Engineer: The target is a CULT domain-containing protein from Filarioidea.

Target sequence: MLVGGARSGSWSGSRAKGGDVVSSNILIDIQVYHRYMYLLWLMCYVVLTVPAGSMTLLCRNCGHSIVKGSALTNEKSAKAIRSYNMSILGRNQLVQVFENAVPEKFDVITASTAELELTGKSHIADTWWPNYEWTVCICPRCGFHLGWSFQSGNIQAKVHKSFVGLVLDYLISEGYVNVMTWVPQFGDG

Starting minibinder: MERSPELQRLLDRYLDLRYESQEYFSRIPEEEADSPEVRRRREEKREEMREAREEFLEELRRER

Analyst: All structures and binding effects here are computational predictions, not experimental measurements.

Engineer: If the starting binder acquires leucine 60 to isoleucine and arginine 64 to methionine, which way would binding move?

Analyst: Sharply downward, most likely. Leu60, on the binder's second helix, rests against target Cys142, while the terminal Arg64 grazes target Asn61. The mutant cannot be placed reliably, so its contacts offer no explanation.

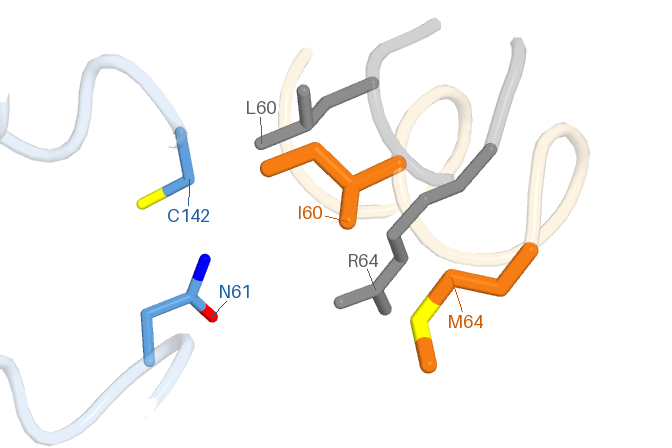
Leucine 60 to isoleucine and arginine 64 to methionine near target Asn61 and Cys142, with old side chains gray, new ones orange and target residues blue. Throughout, dashed lines are the polar contacts of just the one model drawn; the discussion ignores those that don't recur across predictions.

Engineer: Is predicted binding lower or higher after methionine 1 to arginine, arginine 18 to glutamine and glutamate 58 to arginine?

Analyst: Lower. On the binder's first helix, position 18 trades a salt bridge with target Glu104 for a hydrogen bond to target His145. Binder Gln22 also loses target Asn100 and Asp126, and these losses may outweigh new contacts elsewhere. Neither new arginine engages the target steadily.

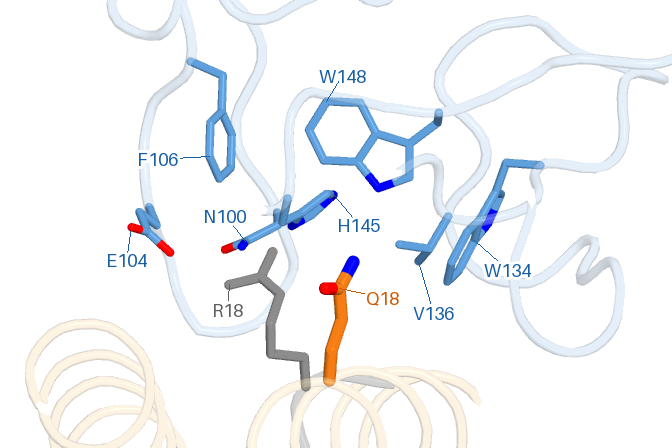
Arginine 18 to glutamine, with target Glu104 and His145.

Engineer: Do phenylalanine 25 to tyrosine and arginine 42 to leucine give better predicted affinity than the incumbent, still the starting design?

Analyst: No, much poorer, with no dependable binding mode. Binder Phe25 lies against the target's Ala101 and Val102, whose backbone accepts hydrogen bonds from binder Arg42. Leucine's side chain cannot donate those, but either mutation could be responsible.

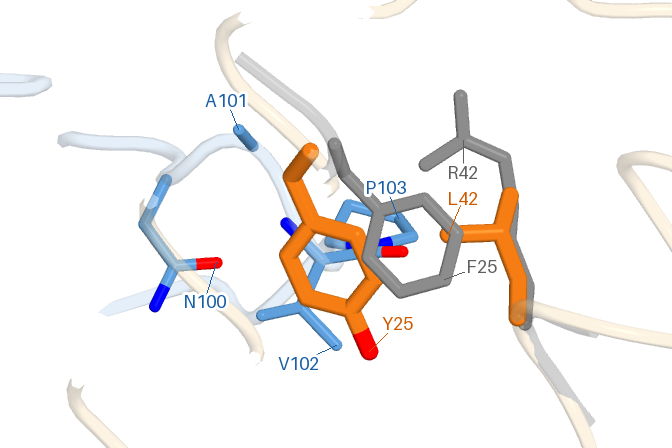
Phenylalanine 25 to tyrosine and arginine 42 to leucine, overlaid on the earlier pose near target Ala101 and Val102.

Engineer: Are methionine 1 to glutamate, arginine 3 to isoleucine and glutamine 22 to aspartate favourable or unfavourable?

Analyst: Strongly unfavourable in the prediction, and the placement is uncertain. Binder Met1 is peripheral, but Arg3 forms a salt bridge with target Glu117, which isoleucine cannot. Binder Gln22 hydrogen-bonds to target Asp126, which an aspartate might repel.

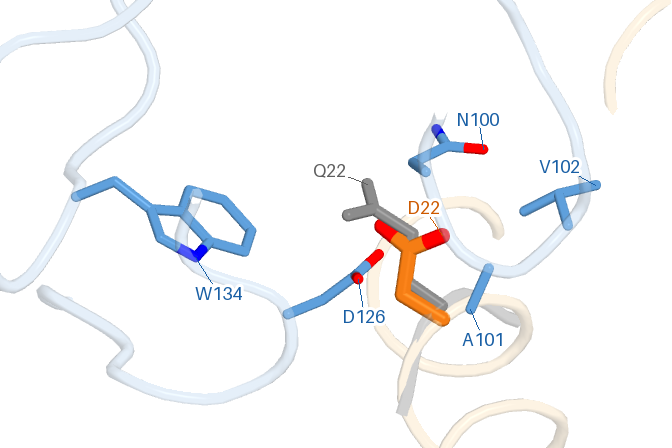
Glutamine 22 to aspartate, overlaid on the earlier pose near target Asn100 and Asp126.

Engineer: Suppose the incumbent takes glutamate 23 to aspartate and phenylalanine 56 to isoleucine. Where would binding go?

Analyst: Far downward, most likely. Binder Glu23 has no lasting target contact, while Phe56, on the second helix, covers target Gly143. No reliable complex emerges to show which mutation matters.

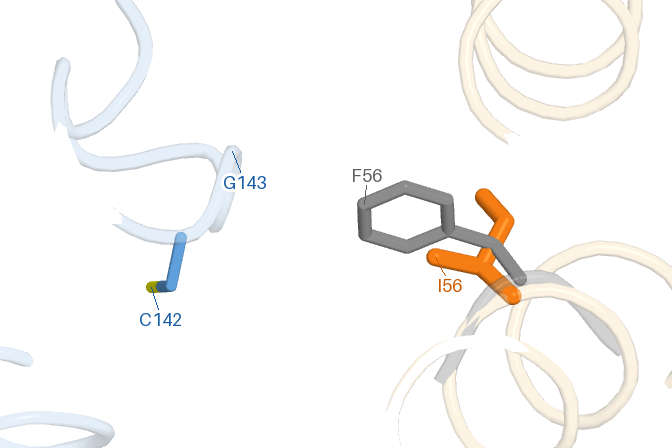
Phenylalanine 56 to isoleucine, overlaid on the earlier pose beside target Cys142 and Gly143.

Engineer: Is binding lower or higher after arginine 18 to tryptophan, serine 21 to phenylalanine and isoleucine 28 to valine?

Analyst: Much lower, as modelled. Binder Trp18 gives up the salt bridge to target Glu104 and nestles against target Phe106, Val136, His145 and Trp148. Binder Phe21 presses on target Val102, which serine only brushed, and position 28 stays out of the interface. Binder Gln22 again loses target Asn100 and Asp126, so the added bulk may disturb neighbouring contacts.

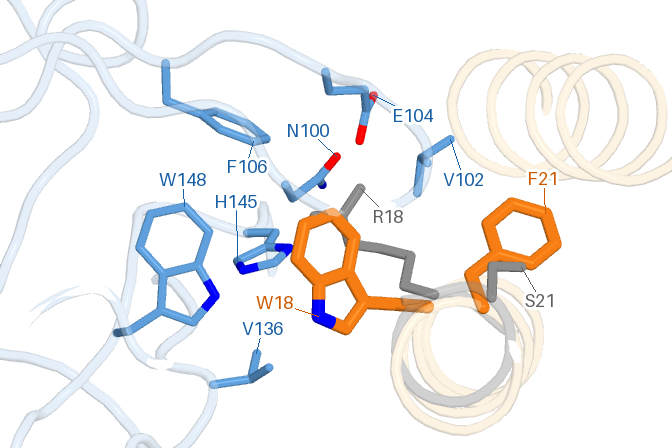
Arginine 18 to tryptophan and serine 21 to phenylalanine, with target Val102, Val136, His145 and Trp148.

Engineer: Do serine 21 to tryptophan, arginine 53 to leucine and leucine 60 to tryptophan improve affinity?

Analyst: No, predicted affinity is far poorer. In the incumbent, these positions meet target Val102, Phe144 and Cys142 respectively, the first only faintly. The tryptophans may crowd those loops, though there is no trustworthy structure to confirm it.

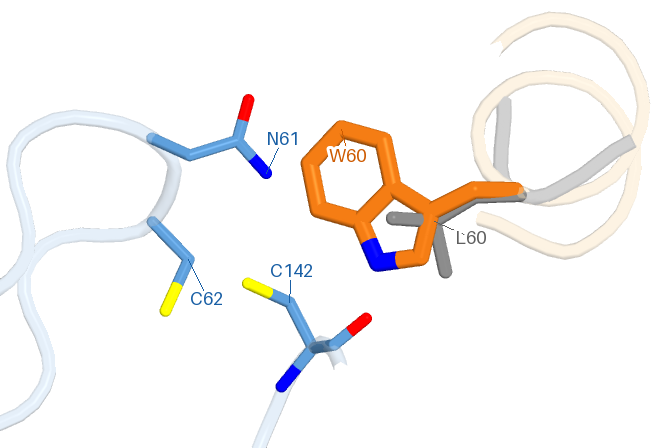
Leucine 60 to tryptophan, overlaid on the earlier pose near target Asn61, Cys62 and Cys142.

Engineer: How would you class glutamine 22 to methionine, phenylalanine 56 to leucine and leucine 57 to glycine?

Analyst: Very unfavourable for computed binding, with the docking unresolved. Methionine cannot reproduce binder Gln22's hydrogen bond to target Asp126. Leucine shrinks the side chain over target Gly143, while glycine removes the one touching target Phe144 and may loosen the helix.

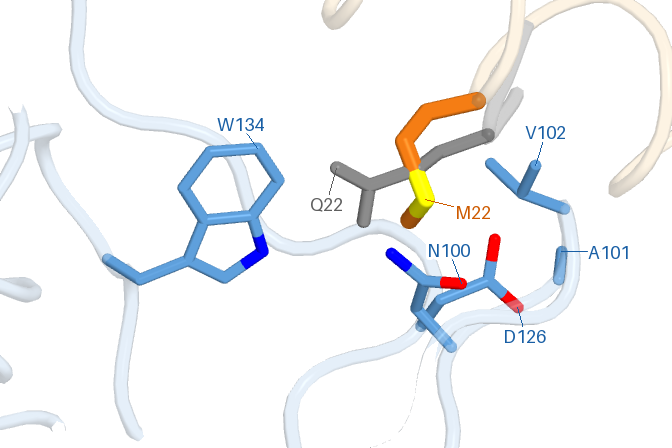
Glutamine 22 to methionine, with target Asn100, Asp126 and Trp134.

Engineer: With arginine 3 to glutamate, phenylalanine 25 to leucine and phenylalanine 56 to proline, which way would binding move?

Analyst: Steeply downward, most likely, and no convincing arrangement appears. Binder Glu3 would face the like charge of target Glu117, Leu25 offers less surface to target Val102, and proline tends to break helices. Any could contribute.

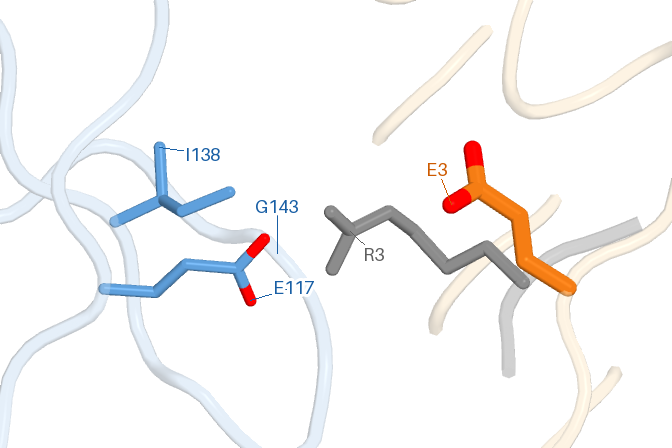
Arginine 3 to glutamate, overlaid on the earlier pose near target Glu117, Ile138 and Gly143.

Engineer: Is binding lower or higher after arginine 42 to lysine and leucine 60 to histidine?

Analyst: Higher, by prediction, so this design becomes the incumbent. Binder Lys42 leans on target Val102 in place of arginine's backbone hydrogen bonds, and His60 keeps the contact with target Cys142. Binder Arg46 gains packing against target Val102 and Pro103, and Arg3 against target Gly143, although Phe25 loses target Val102. The fit may settle better overall, but neither mutation can be credited alone.

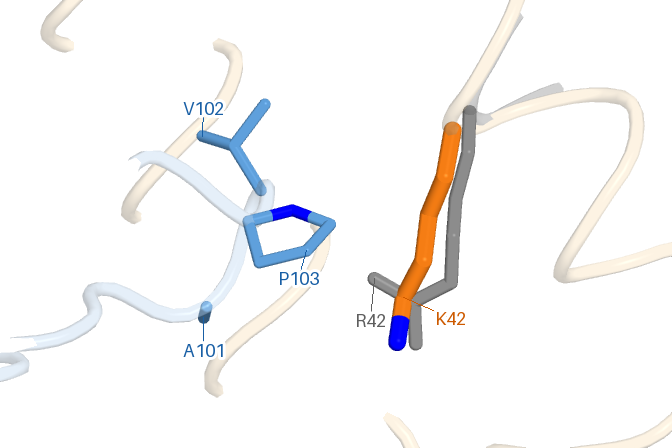
Arginine 42 to lysine, beside target Ala101, Val102 and Pro103.

Engineer: Do leucine 7 to histidine, phenylalanine 56 to isoleucine and leucine 57 to valine give better affinity than this incumbent?

Analyst: No, expected affinity is much poorer. Binder Leu7 has no consistent partner on the target, while Phe56 and Leu57 cover target Gly143 and Phe144. With the mutant's position uncertain, the contacts leave the drop unexplained.

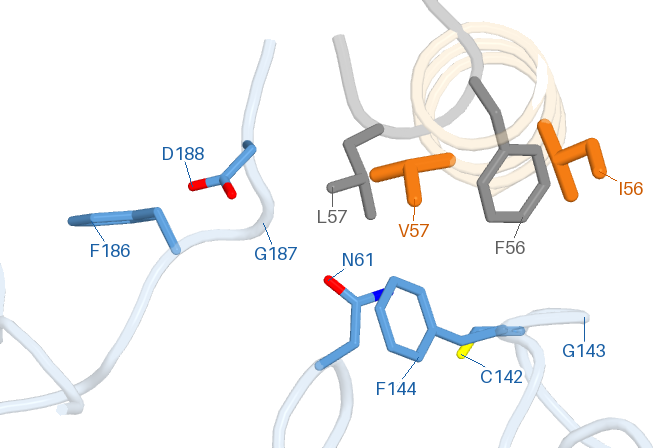
Leucine 57 to valine and phenylalanine 56 to isoleucine, with target Cys142, Gly143 and Phe144.

Engineer: Are phenylalanine 25 to glutamate, serine 26 to methionine and phenylalanine 56 to isoleucine favourable or unfavourable?

Analyst: Heavily unfavourable in the prediction, which yields no settled complex. Glutamate would put a charge where binder Phe25 meets the nonpolar target Ala101. Methionine adds bulk where binder Ser26 skims target Ala125 and Asp126. Ile56's share is unclear.

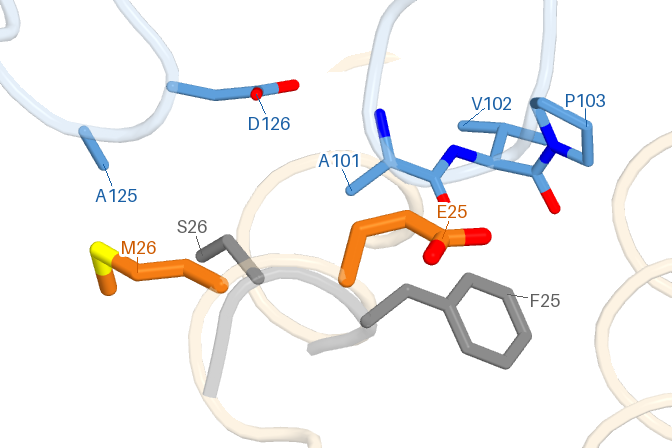
Serine 26 to methionine and phenylalanine 25 to glutamate, overlaid on the earlier pose near target Ala101, Ala125 and Asp126.

Engineer: If the incumbent acquires glutamine 22 to histidine and leucine 57 to valine, where would binding go?

Analyst: A long way down, most likely. The mutations could weaken binder Gln22's hold on target Asn100 and Asp126, and Leu57's on target Phe144, but the modelled placement is too doubtful to tell.

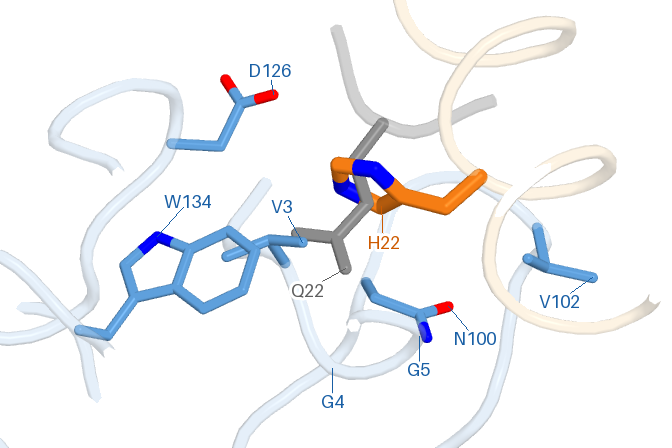
Glutamine 22 to histidine, with target Asn100, Asp126 and Trp134.

Engineer: Is binding lower or higher after leucine 11 to valine, arginine 18 to tyrosine and phenylalanine 56 to isoleucine?

Analyst: Much higher in the prediction, and all three carry into the new incumbent. Binder Tyr18 replaces the salt bridge to target Glu104 with hydrogen bonds to target Asn100 and Trp148, and fits against target Trp134, Val136, His145 and Trp148. Its ring and hydroxyl plausibly suit this partly aromatic, partly polar patch in a way glutamine and tryptophan do not.

Binder Val11 retains target Gly143, and position 56 shifts from target Gly143 to Phe144. Binder Arg3 gains backbone hydrogen bonds to target Cys139 and Pro140, while Arg53 loses a hydrogen bond to target Tyr170. The credit belongs to the combination, and Ile56 is evidently acceptable here despite appearing in poorer designs.

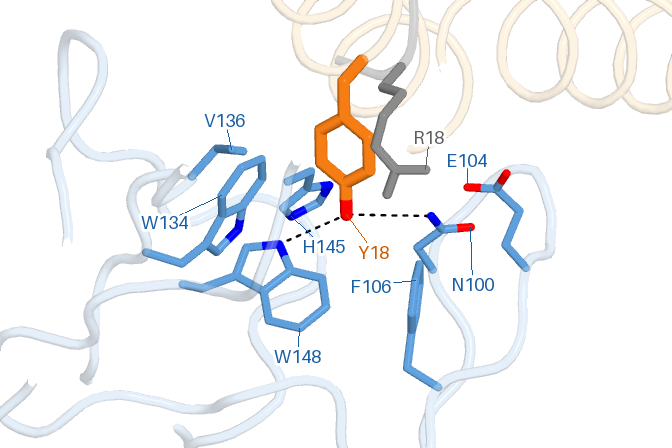
Arginine 18 to tyrosine, among target Asn100, Trp134, Val136, His145 and Trp148.

Engineer: On this incumbent, do glutamine 22 to histidine and leucine 57 to valine give better affinity?

Analyst: No, predicted affinity is about equal, so the incumbent stays. Binder His22 still touches target Asn100 and Trp134 but lacks glutamine's hydrogen bond to the target's Ala101 backbone. Binder Val57 keeps target Phe144 and loses Asn61, and binder Arg46 loses its backbone hydrogen bond to target Val102. This same pair was very costly before, so the remodelled interface may be more forgiving.

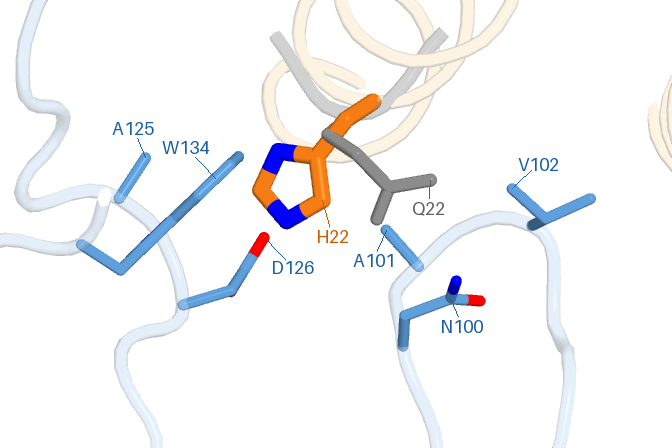
Glutamine 22 to histidine, near target Asn100, Ala101 and Trp134.

Engineer: Are arginine 3 to isoleucine and leucine 15 to phenylalanine favourable or unfavourable?

Analyst: Strongly unfavourable, as computed, with no credible docking. Isoleucine cannot supply binder Arg3's salt bridge to target Glu117 or its hydrogen bonds to the target's Cys139 and Pro140 backbone. Phenylalanine may also be too large where binder Leu15 meets target Thr119 and Val136.

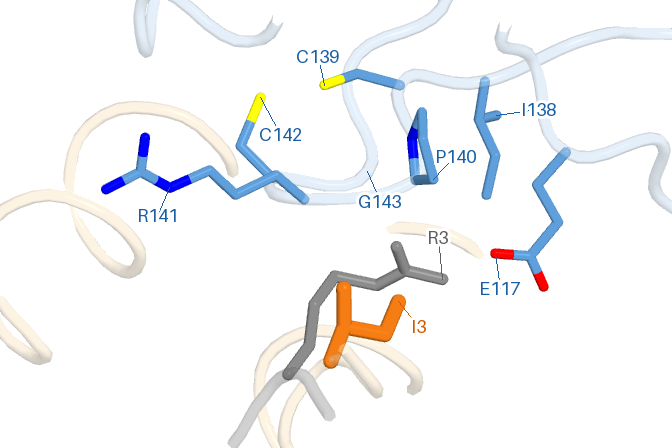
Arginine 3 to isoleucine, with target Glu117, Cys139 and Pro140.

Engineer: Which design is best overall?

Analyst: The one carrying Val11, Tyr18, Lys42, Ile56 and His60. It is predicted to bind far better than the start, with a confidently modelled interface.

Final sequence: MERSPELQRLVDRYLDLYYESQEYFSRIPEEEADSPEVRRRKEEKREEMREAREEILEEHRRER

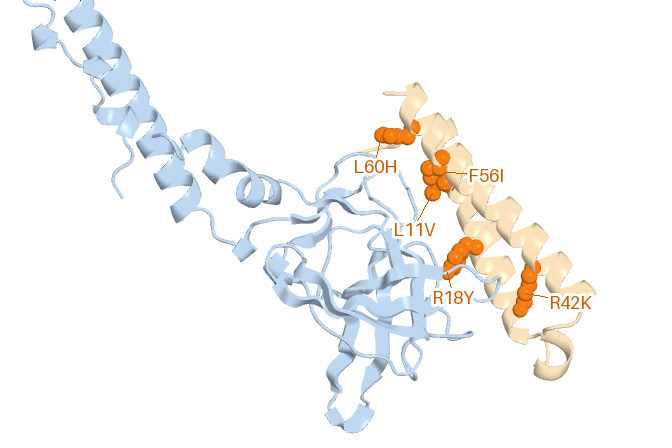
The final complex, with the target pale blue, the binder pale orange and side chains that differ from the start as orange spheres.

Engineer: What does this target want from a binder?

Analyst: The predictions favour tyrosine at binder position 18, combining aromatic packing with hydrogen bonds to target Asn100 and Trp148. Around it, binder Tyr14 bonds to target His145, Leu15 and Tyr19 cover target Val136, and Gln22 meets target Asn100 and Trp134. They also favour arginine at position 3, reaching target Glu117 and the nearby loop backbone.

The target's Val102 loop takes binder Phe25, Lys42 and Arg46. The target stretch from Cys142 to Phe144 takes aliphatic side chains at binder positions 7, 11, 56 and 57, plus His60 and Arg53, which also pairs with target Glu104.

The predictions argue against replacing binder Arg3 or Phe25, putting large aromatics at 21, or introducing glycine or proline into the second helix. These cautions all come from combined mutations, and the same change can be costly in one design and tolerated in another.